# Designing a nanobody against a bacterial Rieske domain-containing protein

The target is a bacterial Rieske domain-containing protein.

Target sequence: MTSDTRLRRIDLLALADLPDGTMQMAFVDGIDQVIVIHTGGTVRAFQGICTHEYFELDKGFLTGGGSPGPDGRPVGTITCALHLSRFDLADGEALDPPAELPLMAYPVIIEDGRVLIEVPEGPLPVNE

Starting nanobody, numbered sequentially along the chain: EVQLVESGGGLVQAGGSLRLSCVASGIDISYHQLAWYRQPPGNERDWVATIADSTTYYADSVKGRFTVSRDNAKNTLYLQMNSLEPEDTATYYCWDDYYEIWGQGTLVTVSS

Co-folded model of the target and the binder:
Amino acid sequence: MTSDTRLRRIDLLALADLPDGTMQMAFVDGIDQVIVIHTGGTVRAFQGICTHEYFELDKGFLTGGGSPGPDGRPVGTITCALHLSRFDLADGEALDPPAELPLMAYPVIIEDGRVLIEVPEGPLPVNE
Amino acid sequence: EVQLVESGGGLVQAGGSLRLSCVASGIDISYHQLAWYRQPPGNERDWVATIADSTTYYADSVKGRFTVSRDNAKNTLYLQMNSLEPEDTATYYCWDDYYEIWGQGTLVTVSS
């Protein structure tokens, strides 16, 4: 990936409104949904809709498990409430059927108390 | 070239203080979530502290003794370590969450 890809920064929400251990849905361009998750002192962002069927992930649950993080401890998972598929918060990978595709993950930056994602210009990538 | 380089480690007596620096080059870390980890000799790497914008988080073992901070103009992350104890002896690493990269580490040895 050495070709020039133009990136844009999209402001999602205030960090102060996202205490550790919580998650919140944000909207991009008024239509695309991004789930923002604060666990273990780290803020992560993923597509907000389950990859199996249309269902808002903010109606689900933050759960334990998942891949080891930088310190070797599990980073956690998010469970879709519709059919209870879990997704690994390390990279969005689907851990349980019926979901098979990973959640698209978006790199996070935090500026002036705001949570933003940095994504390629154009349509927000989503797995469905 | 993208690098994180830690410095400021050394030998210090218990009760003493050190300030570690982590300087980034080839990237701007100004808005990234940044962290310090440490690896005691013969042990696994443990989380120490995280800074996200101006908000800081600490492992219980260092709360009240260590302070993480950043200077965006210098592209640098800091760890102020006070009231050092022998169990703080470790190689200290900085971590940039956005790029998922480590520095090469700086050794802190706290003697009794």

All structures and shifts in binding described here come from computation, not experiment.

Candidate 1. The first change is Y to V at position 98 of the nanobody's CDR3. Y98 lies against target P107, I109 and E118 and hydrogen-bonds to E118. Predicted affinity falls sharply, so the starting sequence remains the working design. No reliable bound structure emerges, but valine is probably too short to replace the ring, and it has no hydroxyl.

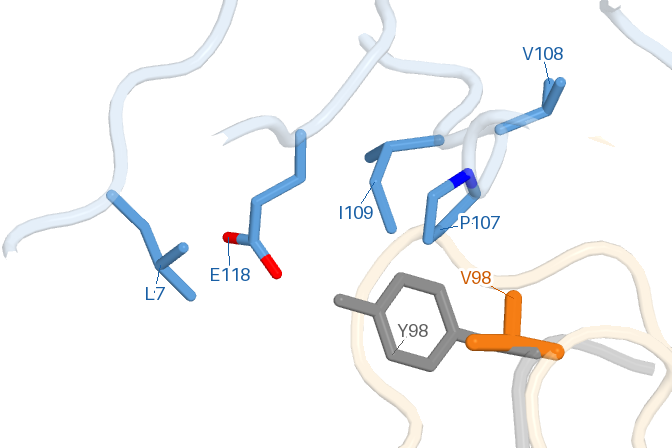
Y to V at position 98 near target P107, I109 and E118, with the old side chain gray, the new one orange and target residues blue. Here and below, any dashes link polar atoms that lie close in one sampled model; the text counts only contacts that most of the models share.

Candidate 2. The same tyrosine, with its hydrogen bond to target E118, is changed from Y to W. The candidate ranks far lower and is dropped, again without a trustworthy pose. Aromatic character alone seems insufficient: the site may need tyrosine's particular shape and hydroxyl.

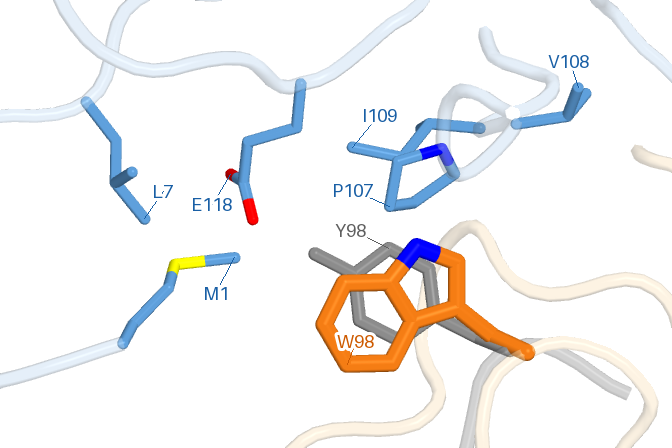
Y to W at position 98, beside target P107, I109 and E118.

Candidate 3. In CDR2, T goes to K at position 50, where the threonine only grazes target G41. Predicted affinity rises, and this becomes the working design. K50 rests against target G41 and hydrogen-bonds to both its backbone and T42. The long, flexible side chain likely helps by carrying an amino group to partners that threonine does not engage.

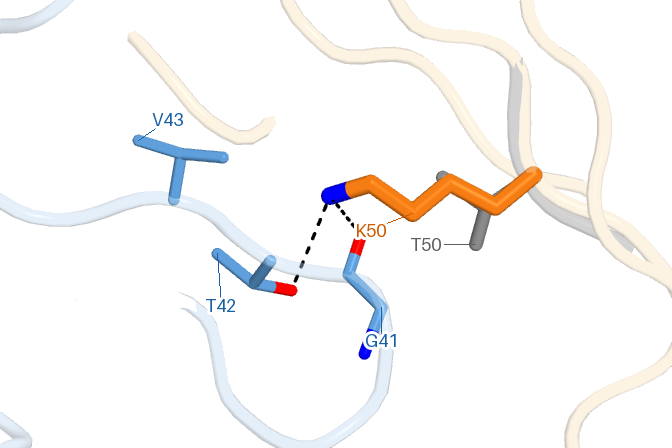
T to K at position 50, with target G41, T42 and V43.

Candidate 4. Y57, also in CDR2, leans on target H38, and the change here is Y to H. A steep fall in predicted affinity rules it out. The model cannot place the binder with confidence, though a smaller, more polar ring plausibly covers the target histidine less well.

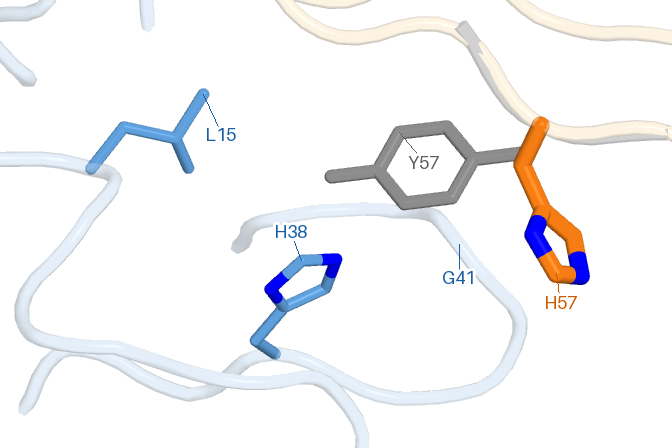
Y to H at position 57, overlaid on the working design's pose near target L15, H38 and G41.

Candidate 5. Three changes come together: S to R at position 30, A to I at 52 and D to Q at 97. S30 has no lasting contact, A52 brushes target L15 and I110, and D97 brushes target T42. The combination ranks lower and is not kept. R30 just reaches target I110, I52 packs against L15 and I110, and Q97 settles on T42. Binder Y31 gains target I109, while binder Q33 loses I110 and binder D53 loses E111. Those losses may outweigh the gains, but no single change can be blamed.

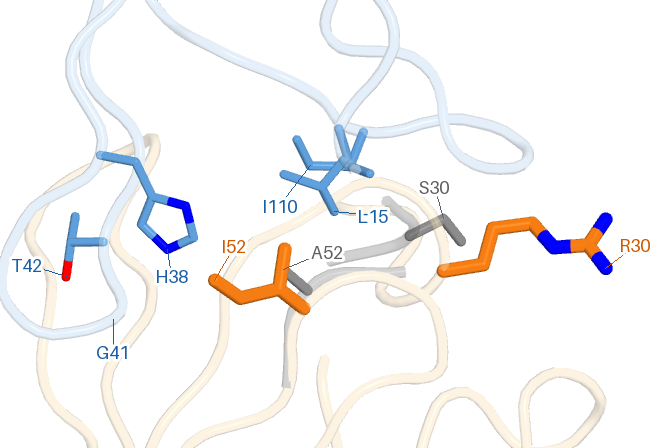
A to I at position 52 and S to R at position 30, with target L15, H38, T42 and I110.

Candidate 6. Now A to I at position 52 is tested alone, replacing the alanine that skims target L15 and I110. Predicted affinity holds about level, and the working design stays. I52 packs against target I110, but binder D46 loses a salt bridge to target R73 and binder D53 loses touch with target E111. The gain and the losses may cancel.

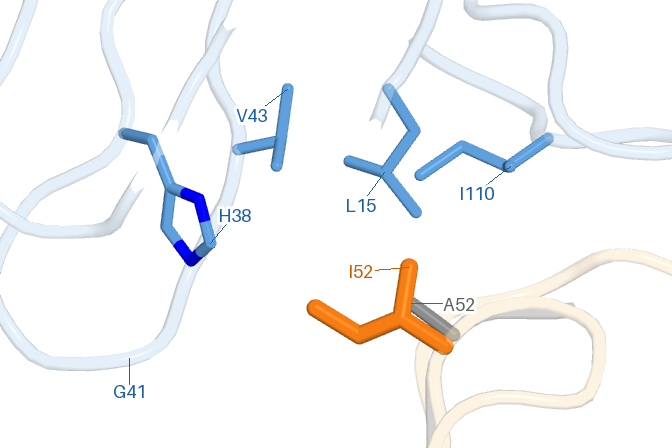
A to I at position 52, among target L15, V43 and I110.

Candidate 7. This one combines K back to T at position 50, S to T at 54 and D to Q at 97. K50 hydrogen-bonds to target G41 and T42, S54 makes no steady contact, and D97 lightly touches target T42. The candidate ranks higher, and all three changes enter the working design. T50 only grazes the target and T54 stays clear, while Q97 packs against target T42 and R44. The framework contacts shift too: binder Y37 trades target P70 and D71 for G72, binder R45 meets P70, binder W47 meets P68, and binder D46 loses its salt bridge. Glutamine's reach and the resettled framework could both contribute, but the credit belongs to the set.

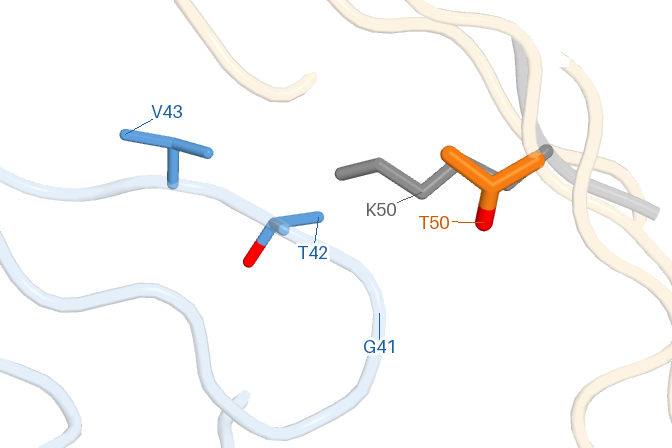
K to T at position 50, next to target G41, T42 and V43.

Candidate 8. The changes are Y to Q at position 31 in CDR1, T to I at 50 and Y to I at 57. Y31 touches target R9, I109 and E111, hydrogen-bonds to E111 and pairs backbone to backbone with I110. T50 skims target G41 and T42, and Y57 rests on target H38. Predicted affinity drops heavily, and the set is discarded. With no dependable pose, the cause is uncertain, although removing two contacting rings at once is a likely part of it.

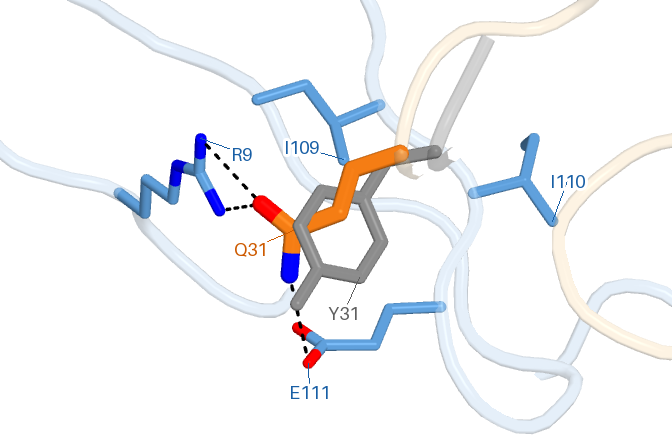
Y to Q at position 31, with target R9, I109, I110 and E111.

Candidate 9. In CDR1, Q goes to G at position 33. The glutamine lies across target T42, V43 and I110 and hydrogen-bonds to the V43 backbone. This ranks far below the working design, which stands. No convincing complex is predicted. Glycine removes both the packing and the bonding amide, and it may also loosen the loop.

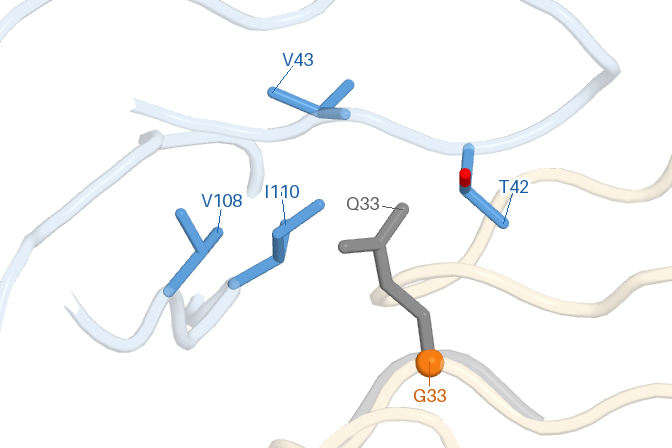
Q to G at position 33, overlaid on the working design's pose beside target T42, V43 and I110.

Candidate 10. Next is D to W at position 53 in CDR2. D53 touches target I110 and D112 and hydrogen-bonds to the backbone of D112 and G113, despite sitting close to the like charge of D112. Predicted affinity falls a long way, and aspartate stays. The pose is unresolved, but losing those hydrogen bonds probably costs more than removing the repulsion saves.

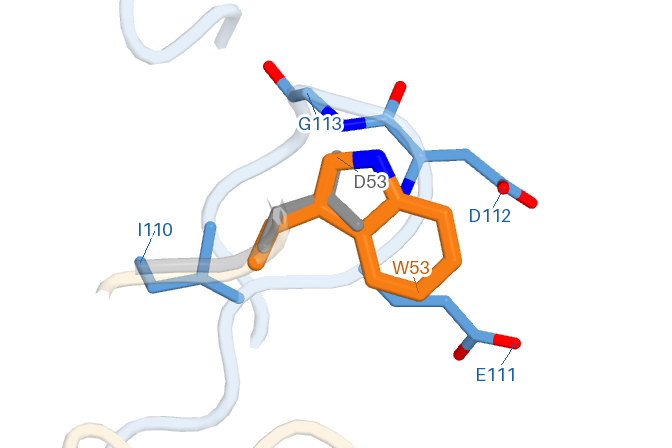
D to W at position 53, near target I110, D112 and G113.

Candidate 11. Q97, which lies on target T42 and R44, undergoes a Q to R change. The candidate ranks much lower and is set aside. It yields no reliable pose, though a longer, positive side chain next to target R44 could bring both crowding and repulsion.

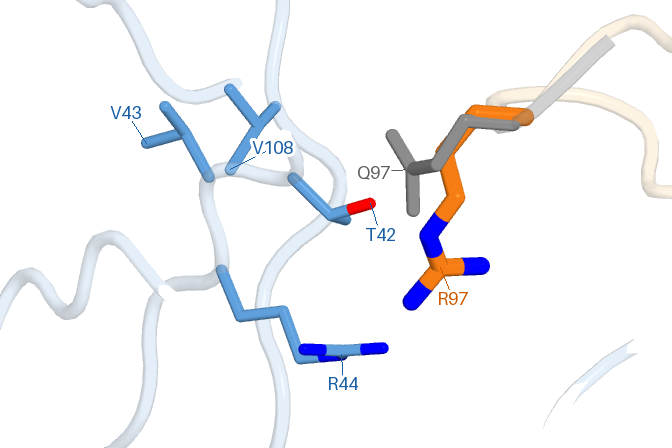
Q to R at position 97, with target T42, R44 and V108.

Candidate 12. Q to W at position 97 puts a large ring where glutamine meets target T42 and R44. Predicted affinity again falls steeply, so glutamine remains. W97 keeps both contacts, but binder Q33, R45 and Y57 lose their packing on target T42, P70 and H38, respectively. The extra bulk appears to disturb the fit elsewhere.

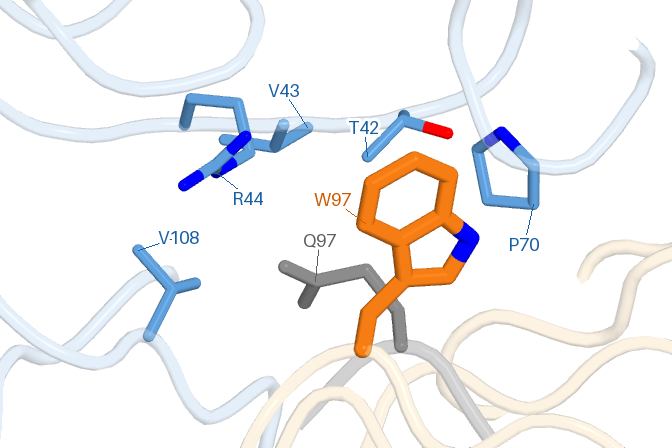
Q to W at position 97, with target T42, R44 and P70.

Candidate 13. D to S at position 53 shortens the residue that hydrogen-bonds to the backbone of target D112 and G113. It ranks far lower and is not retained. No firm pose is found. Since small and large replacements both fare poorly, the carboxylate itself probably matters.

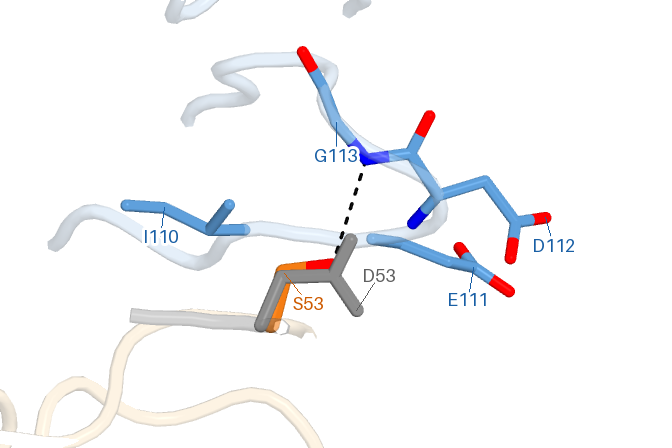
D to S at position 53, beside target I110, D112 and G113.

Candidate 14. T changes to L at position 50, which is only in light contact with target G41 and T42. The fall in predicted affinity is large, and threonine stays. The binder cannot be placed reliably. Threonine and lysine both suit this spot, which suggests that it dislikes purely hydrophobic bulk.

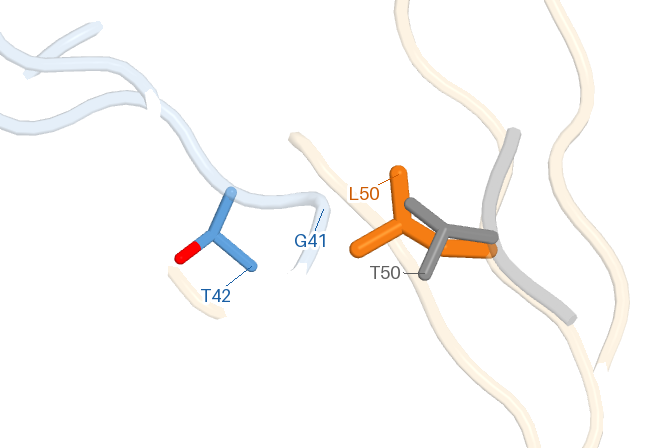
T to L at position 50, facing target G41 and T42.

Candidate 15. This candidate joins Y to G at position 31, T to K at 50 and Y to L at 98. Y31 spans target R9 and I109 to E111, T50 skims target G41 and T42, and Y98 covers target P107 and I109 while bonding to E118. It ranks well below the working design, by a large margin, and is dropped. G31 keeps only the backbone bond to target I110, and L98 touches only P107. K50 hydrogen-bonds to target T42 and nearby backbone, and several other contacts reshuffle. The two missing tyrosines are the likely cause, though neither is isolated here.

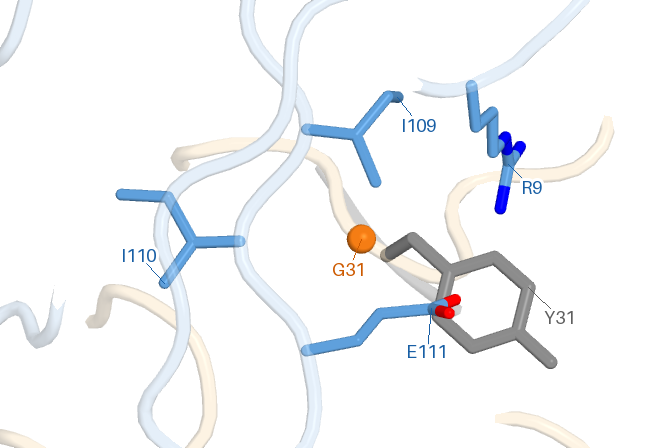
Y to G at position 31, near target R9, I109, I110 and E111.

Candidate 16. A to F at position 52 enlarges the side chain that brushes target L15 and I110. Predicted affinity is essentially unchanged, and the change is not adopted. F52 packs against target L15, V43 and I110. Binder Y57 swaps its packing on target H38 for a hydrogen bond and gains G41, while binder Q33 and R45 lose target T42 and P70. The ring seems to fit, but at its neighbors' expense.

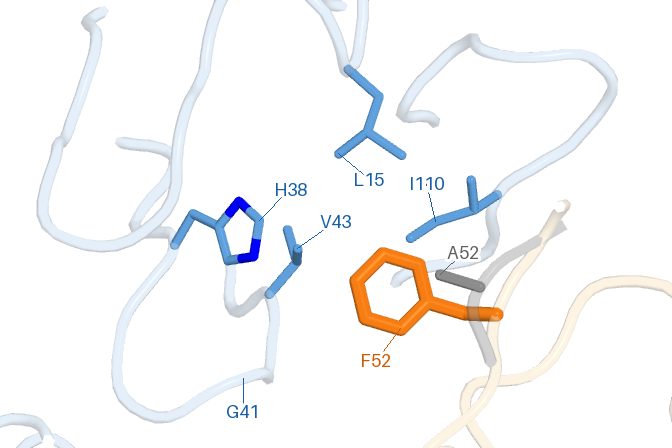
A to F at position 52, among target L15, H38, V43 and I110.

Candidate 17. A to I at position 52 returns, now alongside T50, T54 and Q97, with the alanine still barely reaching target L15 and I110. Predicted affinity rises, and I52 joins the working design. It packs against both residues. Binder Q33 gives up target I110, and binder D53 no longer sits close to the charge of target D112. Better hydrophobic packing and less repulsion may explain the gain. The same change was neutral in candidate 6, so its value evidently depends on the surrounding sequence.

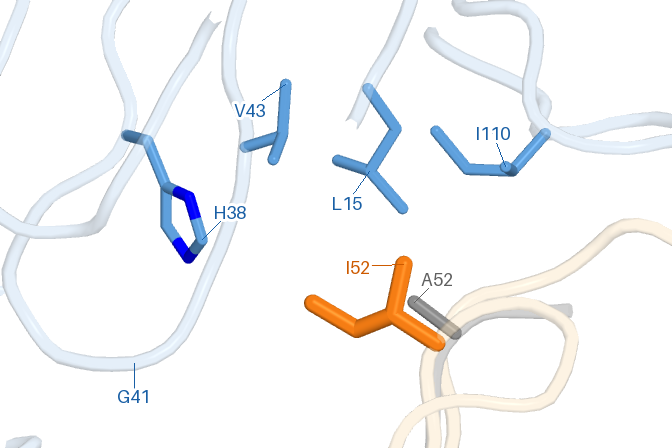
A to I at position 52, with target L15, H38, V43 and I110.

Candidate 18. D goes to T at position 53, where aspartate now touches target I110 and hydrogen-bonds to the backbone of target G113. The candidate ranks far lower, leaving the working design intact. T53 keeps the I110 contact but not the hydrogen bond. Binder Y31 gains packing on target I110, while binder I52 loses target L15. A hydroxyl apparently cannot stand in for the carboxylate.

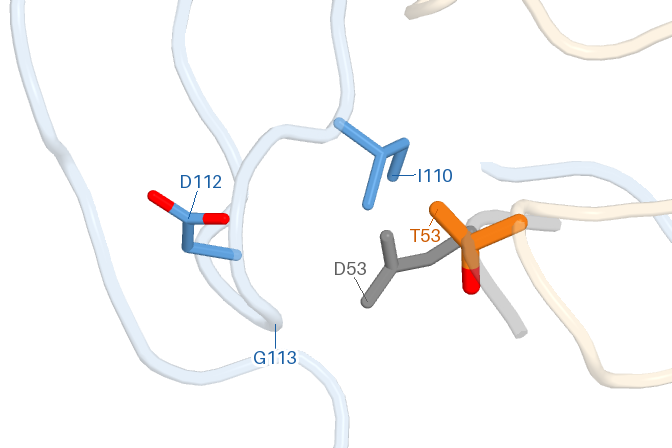
D to T at position 53, beside target I110, D112 and G113.

The best design overall is candidate 17, which carries I52, T54 and Q97. It ranks far higher than the start, and its interface is modelled with confidence.

Final sequence: EVQLVESGGGLVQAGGSLRLSCVASGIDISYHQLAWYRQPPGNERDWVATIIDTTTYYADSVKGRFTVSRDNAKNTLYLQMNSLEPEDTATYYCWDQYYEIWGQGTLVTVSS

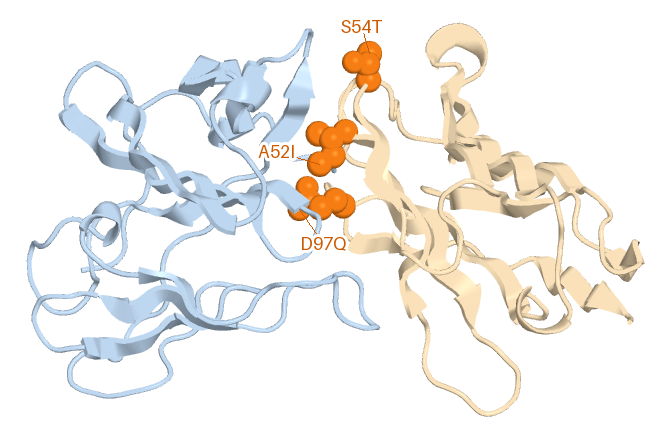
The final complex, with the target pale blue, the nanobody pale orange and the side chains that differ from the start as orange spheres.

Against this target, the predictions favor a binder that grips the stretch from target P107 to G113 with tyrosines at positions 31 and 98 and aspartate at 53, and holds target T42 and V43 with glutamine at 33. These residues combine packing with hydrogen bonds, and every candidate that replaces one ranks far lower. Tyrosine is also preferred at binder position 57, near target H38.

The predictions further favor isoleucine at 52 against target L15 and I110, given suitable neighbors, and polar threonine or lysine at 50. Glutamine at 97 and threonine at 54 belong to the best combination, though neither is tested alone. In the final model, binder Y37, R45, W47, W95 and W102 contact the target loop from P68 to G72, and binder E100 forms salt bridges with target R44 and R73. The changes to avoid are leucine at 50, arginine or tryptophan at 97, and any that trade an established hydrogen bond for bulk alone.